Mutating a nanobody against the nucleoid-associated protein EG19_04065

The target is the nucleoid-associated protein EG19_04065 from Thermoanaerobaculum, possibly just one domain of it, and the binder is a 124-residue nanobody.

Target sequence: MKIQELLRQAQKAQESLQQQLSQLEVEGRAGGGLVVVRLNGLKELKGVSFEPSALTEADAELLAEMVKVAWEEAAREADAKAKGLLASMGLPGGLF

Starting nanobody: QVQLQESGGGLVQTGGSLRLSCKASGRTLDDFLMAWSRQAPGKQREFVASIRWSNGKTYYSGSVKGRFTVSRDNAKETVYLQMNDLKPEDSAVYYCAAQLLRPSGGSDYGRQYWGRGTQVTVSS

A model of the two together, with the target as the first chain:
């Protein structure tokens, strides 16, 4: 049994996955693009954009809700991309 | 689930008008933000206008403000986009979108639904 080699292979696979996920970009939109949230594949926030006309009115509750739902859409896209990336990479050999 | 069907696109001359419709079905729209976006060839989809279903409050991109009007008909569960003073740069596929803003306990909170789009072509 090669437990130490299996752990080393698992660490390499995890590092490779995290590196590739950090390079992926996803976005979520609210209101058809009134608010756009961008994440990377690790769900780290990369930015939030507002249509300028949304900012001319002081409806902070709507803007906050739109940011929240845009983030949730982006997070679902990040999960979908992570699932696809994991499938394309396969698990490292030796995890049997 | 929400299904959206756009209609009303077509060919129109510069300075002309069109009215787009977006029929929604599948659930009530009470908690939705409804929107129009557009995509021209080679460009990213961009925001055009939105309307909050519950109170009718509207929002417009700067490029269409004063020319386009978004509205709703509650009984028909339909959103409209009245496009006046059309310009060649308004040519695009126009998409209707719906997004649930209130938590409901369902898996579709925050999910954005899109229609198939309708083509608008403004000739010079």
């Amino acid at each position: 049994m090669k437990i130490q080699e299996l752990l080393r292979q698992a660490q390499k696979a995890q590092e490779s996955l995290q590196q590739q996920l950090s390079q992926l970009e996803v976005e979520g939109r609210a209101g058809g693009g009134l608010v756009v949230v961008r994440l990377n594949g690790l769900k780290e926030l990369k930015g939030v954009s507002f249509e300028p006309s949304a900012l001319t009115e002081a409806d902070a509750e709507l803007l906050a809700e739109m940011v929240k739902v845009a983030w949730e859409e982006a997070a679902r896209e990040a999960d979908a991309k992570a699932k696809g990336l994991l499938a394309s990479m396969g698990l490292p050999g030796g995890l049997f | 689930q929400v299904q959206l069907q756009e209609s009303g696109g077509g060919l129109v001359q510069t300075g002309g008008s069109l009215r787009l419709s977006c029929k929604a079905s599948g659930r009530t729209l009470d908690d939705f933000l409804m929107a129009w976006s557009r995509q021209a060839p080679g460009k990213q989809r961009e925001f055009v206008a939105s309307i909050r279903w519950s109170n009718g409050k509207t929002y417009y991109s700067g490029s269409v403000k004063g020319r386009f009007t978004v509205s709703r008909d509650n009984a028909k569960e339909t959103v409209y986009l009245q496009m006046n003073d059309l310009k060649p740069e308004d040519s695009a596929v126009y998409y209707c979108a719906a997004q649930l803003l209130r938590p409901s306990g369902g898996s579709d909170y925050g999910r954005q639904y899109w229609g198939r789009g309708t083509q608008v072509t403004v000739s010079s």

Residues are numbered sequentially along each chain, not by an antibody scheme. All structures and binding effects here are computed, and only experiments could confirm them.

The starting design sits over the target's glycine loop, G31 to G33. CDR1 residues L33 and A35 and framework residue F47 lie against this loop, while the binder's S37, Q99 and Q112 hydrogen bond to its backbone. In CDR2, Y59 rests on target L34 and L62, and K57 meets target E57. CDR3 follows a helix: L101 touches target E65 and V69, and Y109 reaches along to target R76. Each mutant is compared with the baseline, the best design so far, which begins as this one.

Mutant 1. L33Y in CDR1 with L100F in CDR3 is expected to hurt binding. Tyrosine keeps the leucine's contacts with target G31 and M66, and position 100 still only grazes target V69. The binder's A35 and F47 lose touch with target G31, so the added bulk may disturb the fit around the loop. Neither mutation is kept.

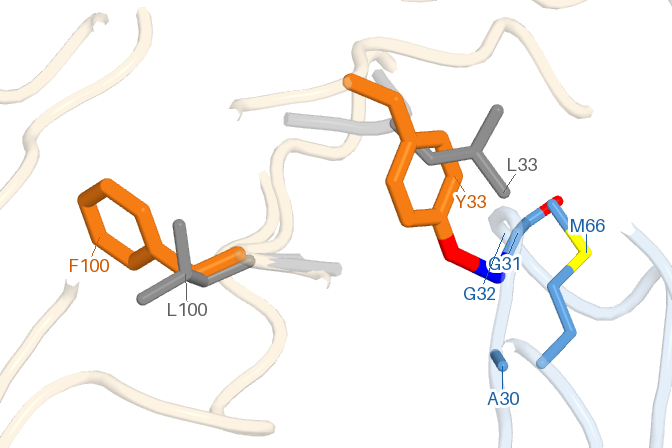
L33Y and L100F near target G31 and M66, with old side chains in gray, new ones in orange and target residues in blue. Throughout, dashed lines are the polar contacts of just the one model drawn; the text counts only contacts that most of the models share.

Mutant 2. Y59R in CDR2 with L101V in CDR3 is expected to make little difference. Arginine gives up the tyrosine's contact with target L62, but gains a salt bridge to target E57 and a hydrogen bond to the backbone of target S53. The shorter valine trades target E65 and V69 for L62. Polar gains may offset lost packing, and the baseline stays.

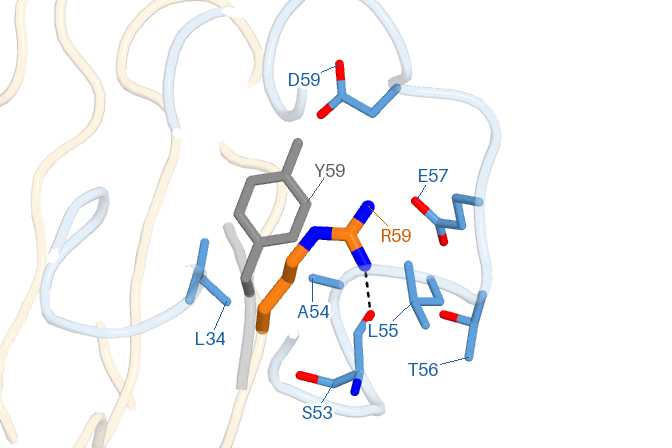
Y59R beside target L34, S53 and E57.

Mutant 3. L33F with L100P should leave predicted binding about where it is. Phenylalanine adds target L34 to the leucine's contacts, while proline drops a faint contact with target V69. The binder's A35 and F47 again lose target G31, and Y59 loses target L62, which may cancel any gain. The pair is set aside.

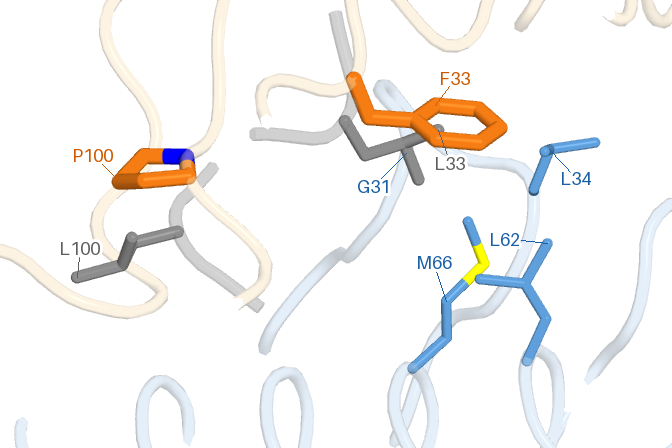
L33F and L100P, with target G31, L34, L62 and M66.

Mutant 4. S50T in CDR2 with S104G in CDR3 is expected to help. Serine 50 only skims target G31 and L34, whereas threonine hydrogen bonds to the G31 backbone and nestles against L34. Its extra methyl group plausibly fills space and steadies the hydroxyl. Position 104 has no lasting target contact either way, which points toward T50, although the mutations are not tested apart. Both enter the baseline.

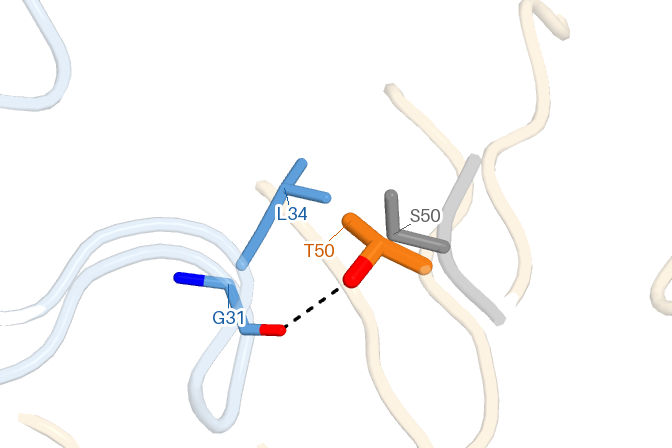
S50T next to target G31 and L34.

Mutant 5. For L101T with G110V, both in CDR3, the expected effect is roughly neutral. Threonine exchanges target E65 and V69 for L62, and position 110 loses its backbone hydrogen bond to target R76. The binder's R111 picks up target V69 and a salt bridge to E65, perhaps in compensation. The baseline is unchanged.

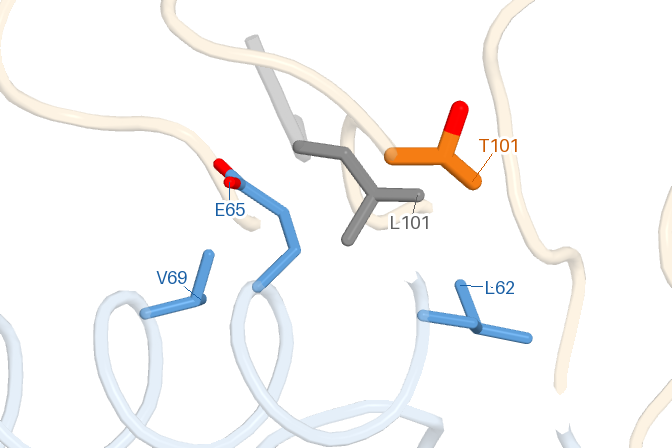
L101T among target L62, E65 and V69.

Mutant 6. T58S in CDR2 with Q112P in CDR3 is expected to help binding. Serine brings only a light touch on target E57. Proline gives up the glutamine's hydrogen bonds to target E73 and the backbone of R29 and G32, and simply leans against E73. Meanwhile, the salt bridge to target E57 passes from the binder's K57 to its K65. The contacts do not explain the gain, though proline may stiffen the base of CDR3. Both mutations are carried forward.

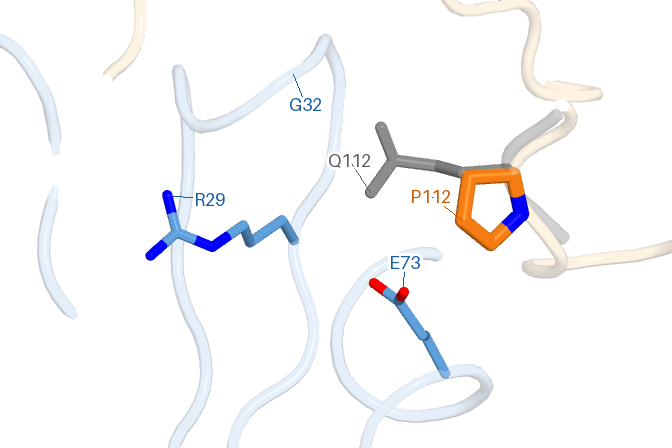
Q112P with target R29, G32 and E73.

Mutant 7. On its own, Y59F in CDR2 is expected to help. Phenylalanine keeps the tyrosine's contacts with target L34, E57, A58 and L62, and adds S53 and A54. The binder's K57 also takes back the salt bridge to target E57. Without a hydroxyl to accommodate, the ring probably settles more snugly into this largely nonpolar patch. This mutant becomes the baseline.

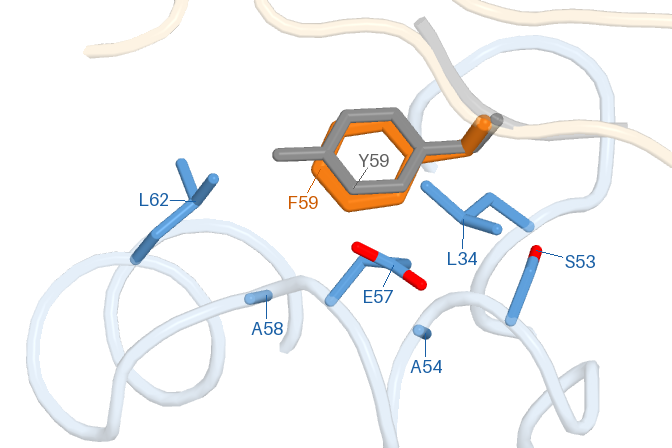
Y59F amid target L34, S53, A54, E57, A58 and L62.

Mutant 8. Little change is expected from D108Q in CDR3. Aspartate only brushes target R76, and glutamine makes fuller contact but removes a charge that complements the arginine. The two effects may balance, and D108 stays.

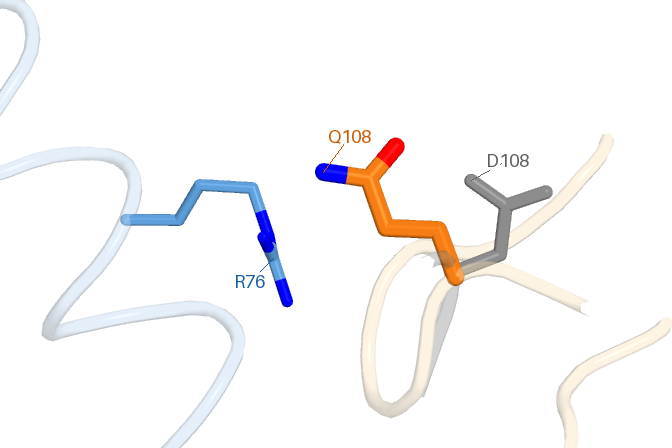
D108Q beside target R76.

Mutant 9. S107T, also in CDR3, is expected neither to help nor to hurt. The backbone hydrogen bond from position 107 to target R76 fades to a slight touch, while the binder's R102 gains a salt bridge to target E65. This looks like an even trade, so serine remains.

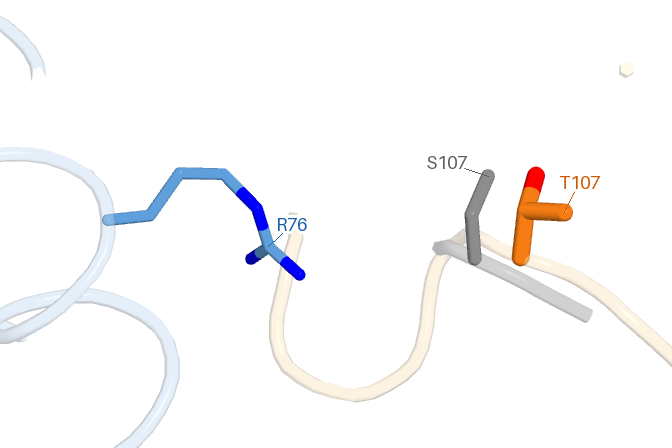
S107T beside target R76.

Mutant 10. Combining R102P and Y109M in CDR3 is expected to hurt. Proline sits closer against target E65 than arginine does, but cannot complement its charge. Methionine keeps the tyrosine's contact with target E72 and backbone bond to R76, while swapping V69 for K68. The binder's L101 loses target L62 and E65, suggesting a less favorable loop shape. Both mutations are dropped.

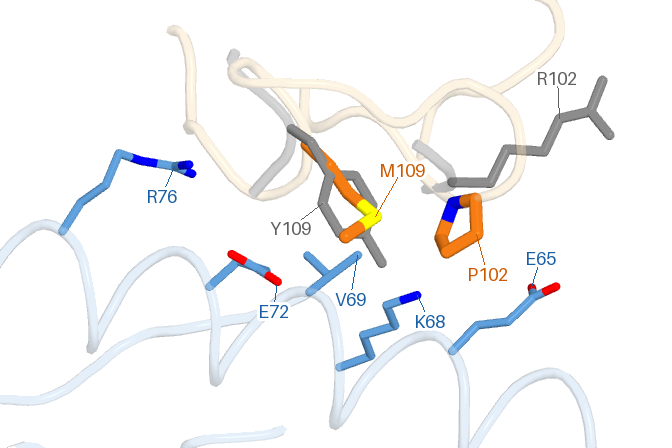
R102P and Y109M along target E65, K68, V69, E72 and R76.

Mutant 11. F59L in CDR2 with G110N in CDR3 is expected to hurt a great deal. Leucine fails to reach target S53 and L62 as the ring does, and the binder's T50 loses both target L34 and its hydrogen bond to G31. Asparagine, like glycine, only skims the helix. An underfilled patch at 59 is a likely cause, though G110N may contribute. The baseline stands.

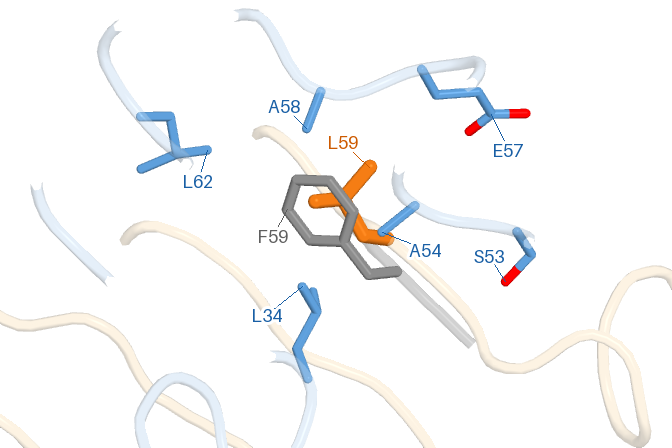
F59L amid target L34, S53, A54, E57, A58 and L62.

Mutant 12. L33F, now alone, is expected to hurt. The ring keeps target M66 but shifts from G31 to L62. The binder's T50 loses its hydrogen bond to target G31, and L101 loses target L62, so the larger side chain may crowd its neighbors. The same mutation appears tolerated in mutant 3, but there it comes with L100P and precedes T50. Leucine stays.

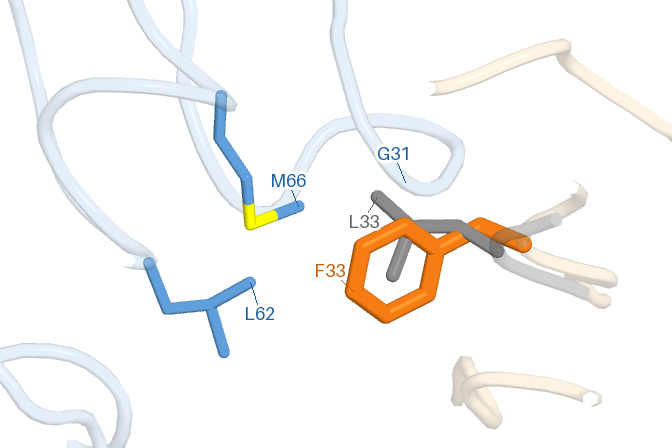
L33F with target G31, L62 and M66.

Mutant 13. A large loss in binding is expected from K57N in CDR2 with Q99L in CDR3. In the baseline, K57 forms a salt bridge with target E57, and Q99 hydrogen bonds to the backbone of target R29 and G31. Asparagine has no charge and leucine has no polar side chain, so neither could do the same job. The mutant cannot be placed reliably on the target, leaving its contacts unknown, and it is discarded.

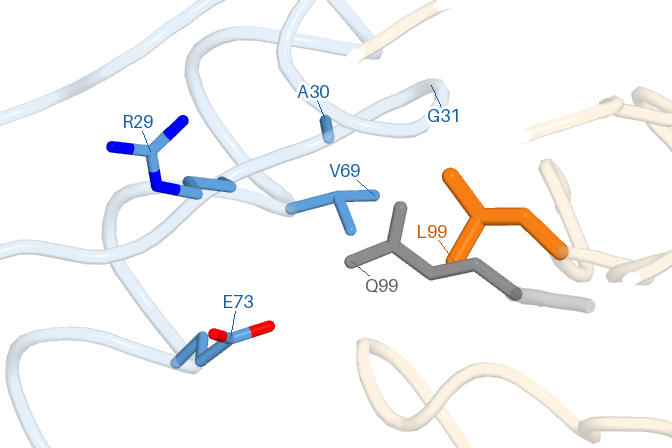
Q99L with target R29, A30, G31, V69 and E73.

Mutant 14. G110L with P112V, both in CDR3, is expected to hurt. Leucine loses even the glycine's light contacts with the helix, and valine only grazes target E73, where proline sits firmly. The binder's Y109 also comes away from target V69 and E72. Since G110V is tolerated in mutant 5, losing proline may matter more than adding bulk at 110. Neither mutation is kept.

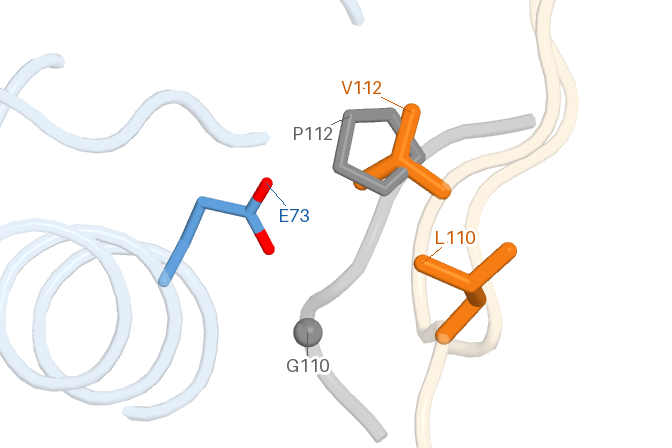
G110L and P112V near target E73, with the old binder laid onto the new pose.

Mutant 15. Pairing K57N with P112Q is expected to hurt binding. Asparagine loses hold of target E57, although the binder's K65 takes over the salt bridge. Glutamine, the original residue at 112, regains its hydrogen bonds to the backbone of target R29 and G32 in place of the contact with E73. Those bonds apparently do not repay the loss of lysine and proline, so the baseline holds.

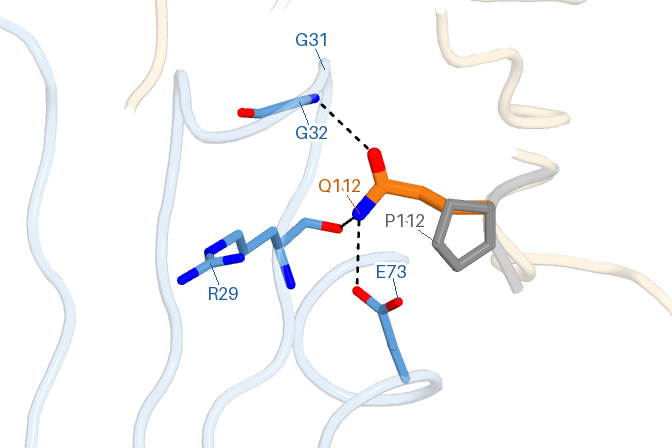
P112Q with target R29, G31, G32 and E73.

Mutant 16. K57T with P112D is expected to hurt. Threonine keeps only a faint contact with target E57 and cannot form the salt bridge. Aspartate puts a negative charge beside target E73, where it is probably repelled. Either mutation could account for the decline, and both are dropped.

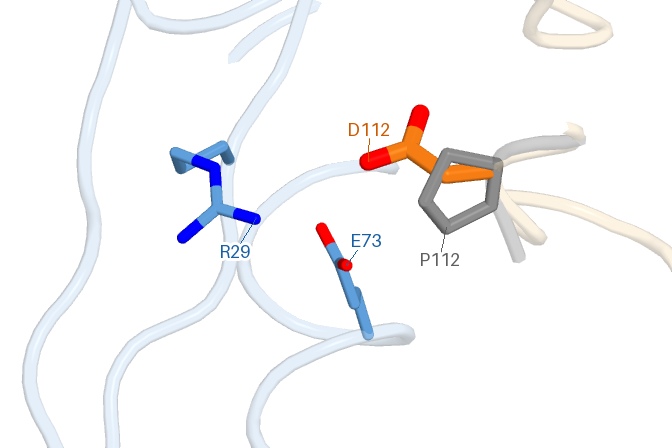
P112D near target R29 and E73.

Mutant 17. R52Y in CDR2 with Y109T in CDR3 is expected to have no clear effect. Tyrosine 52 lies against target L62, as arginine does. The small threonine gives up target V69 and E72 and the backbone bond to R76, but the binder's L101 gains target M66 and V69. The ring at 109 thus seems replaceable, at least in this pairing. The baseline stays.

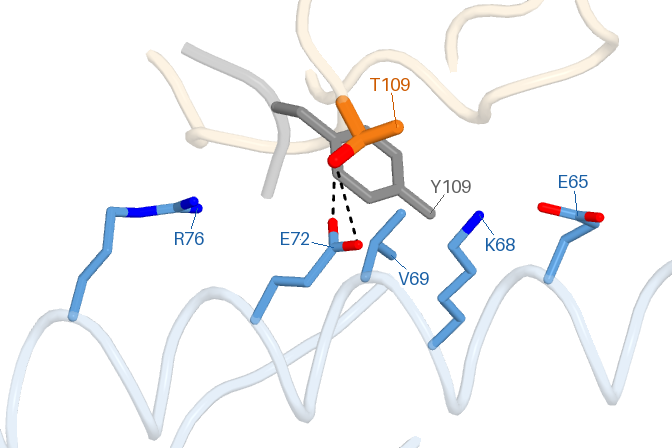
Y109T along target E65, K68, V69, E72 and R76.

Mutant 18. K57N with P112K is expected to hurt severely. Lysine 112 gains a salt bridge to target E73 and a hydrogen bond to the R29 backbone, but asparagine again loses target E57. The binder's A35 and S37 also lose their hold on the target's glycine loop. Mutant 15 shares K57N and suffers less, so lysine appears to suit 112 less well than glutamine, perhaps because it unsettles that grip. The pair is discarded.

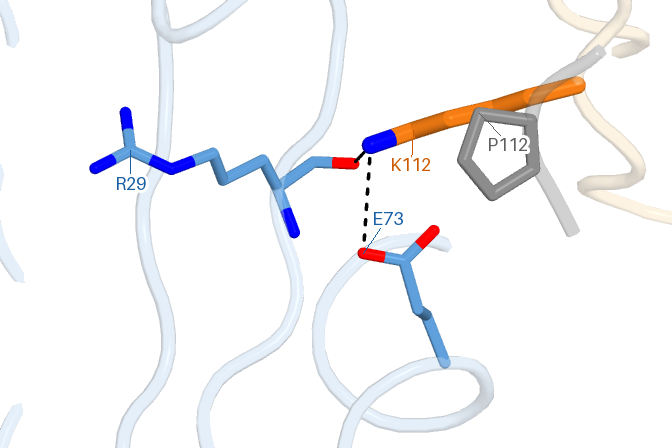
P112K near target R29 and E73.

The best design overall is mutant 7, which carries S50T, T58S, Y59F, S104G and Q112P. It is predicted to bind far better than the starting design, with moderate confidence in the modelled interface.

Final nanobody: QVQLQESGGGLVQTGGSLRLSCKASGRTLDDFLMAWSRQAPGKQREFVATIRWSNGKSFYSGSVKGRFTVSRDNAKETVYLQMNDLKPEDSAVYYCAAQLLRPGGGSDYGRPYWGRGTQVTVSS

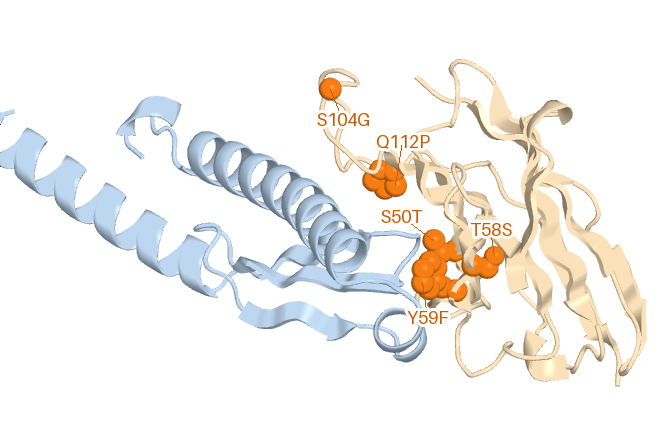
The final complex, with the target in pale blue, the binder in pale orange and side chains that differ from the start as orange spheres.

The predictions favor a binder that holds the target's glycine loop closely. That loop offers mainly backbone, which suits polar side chains at the binder's S37, T50 and Q99, with L33, A35 and F47 fitted around it. For the patch between target L34 and L62, they favor phenylalanine at binder position 59, the one gain traced to a single mutation. They also favor lysine at 57 facing target E57 and proline at 112 against target E73, although these positions are only ever changed in pairs. The binder's L101 and Y109 cover the helix, but this part of CDR3 tolerates several substitutions without benefit.

The predictions argue against aromatic bulk at 33 and, less directly, against leucine at 59 or 99 and a charge of either sign at 112. A new salt bridge or hydrogen bond is worth judging by what it displaces, especially around the glycine loop.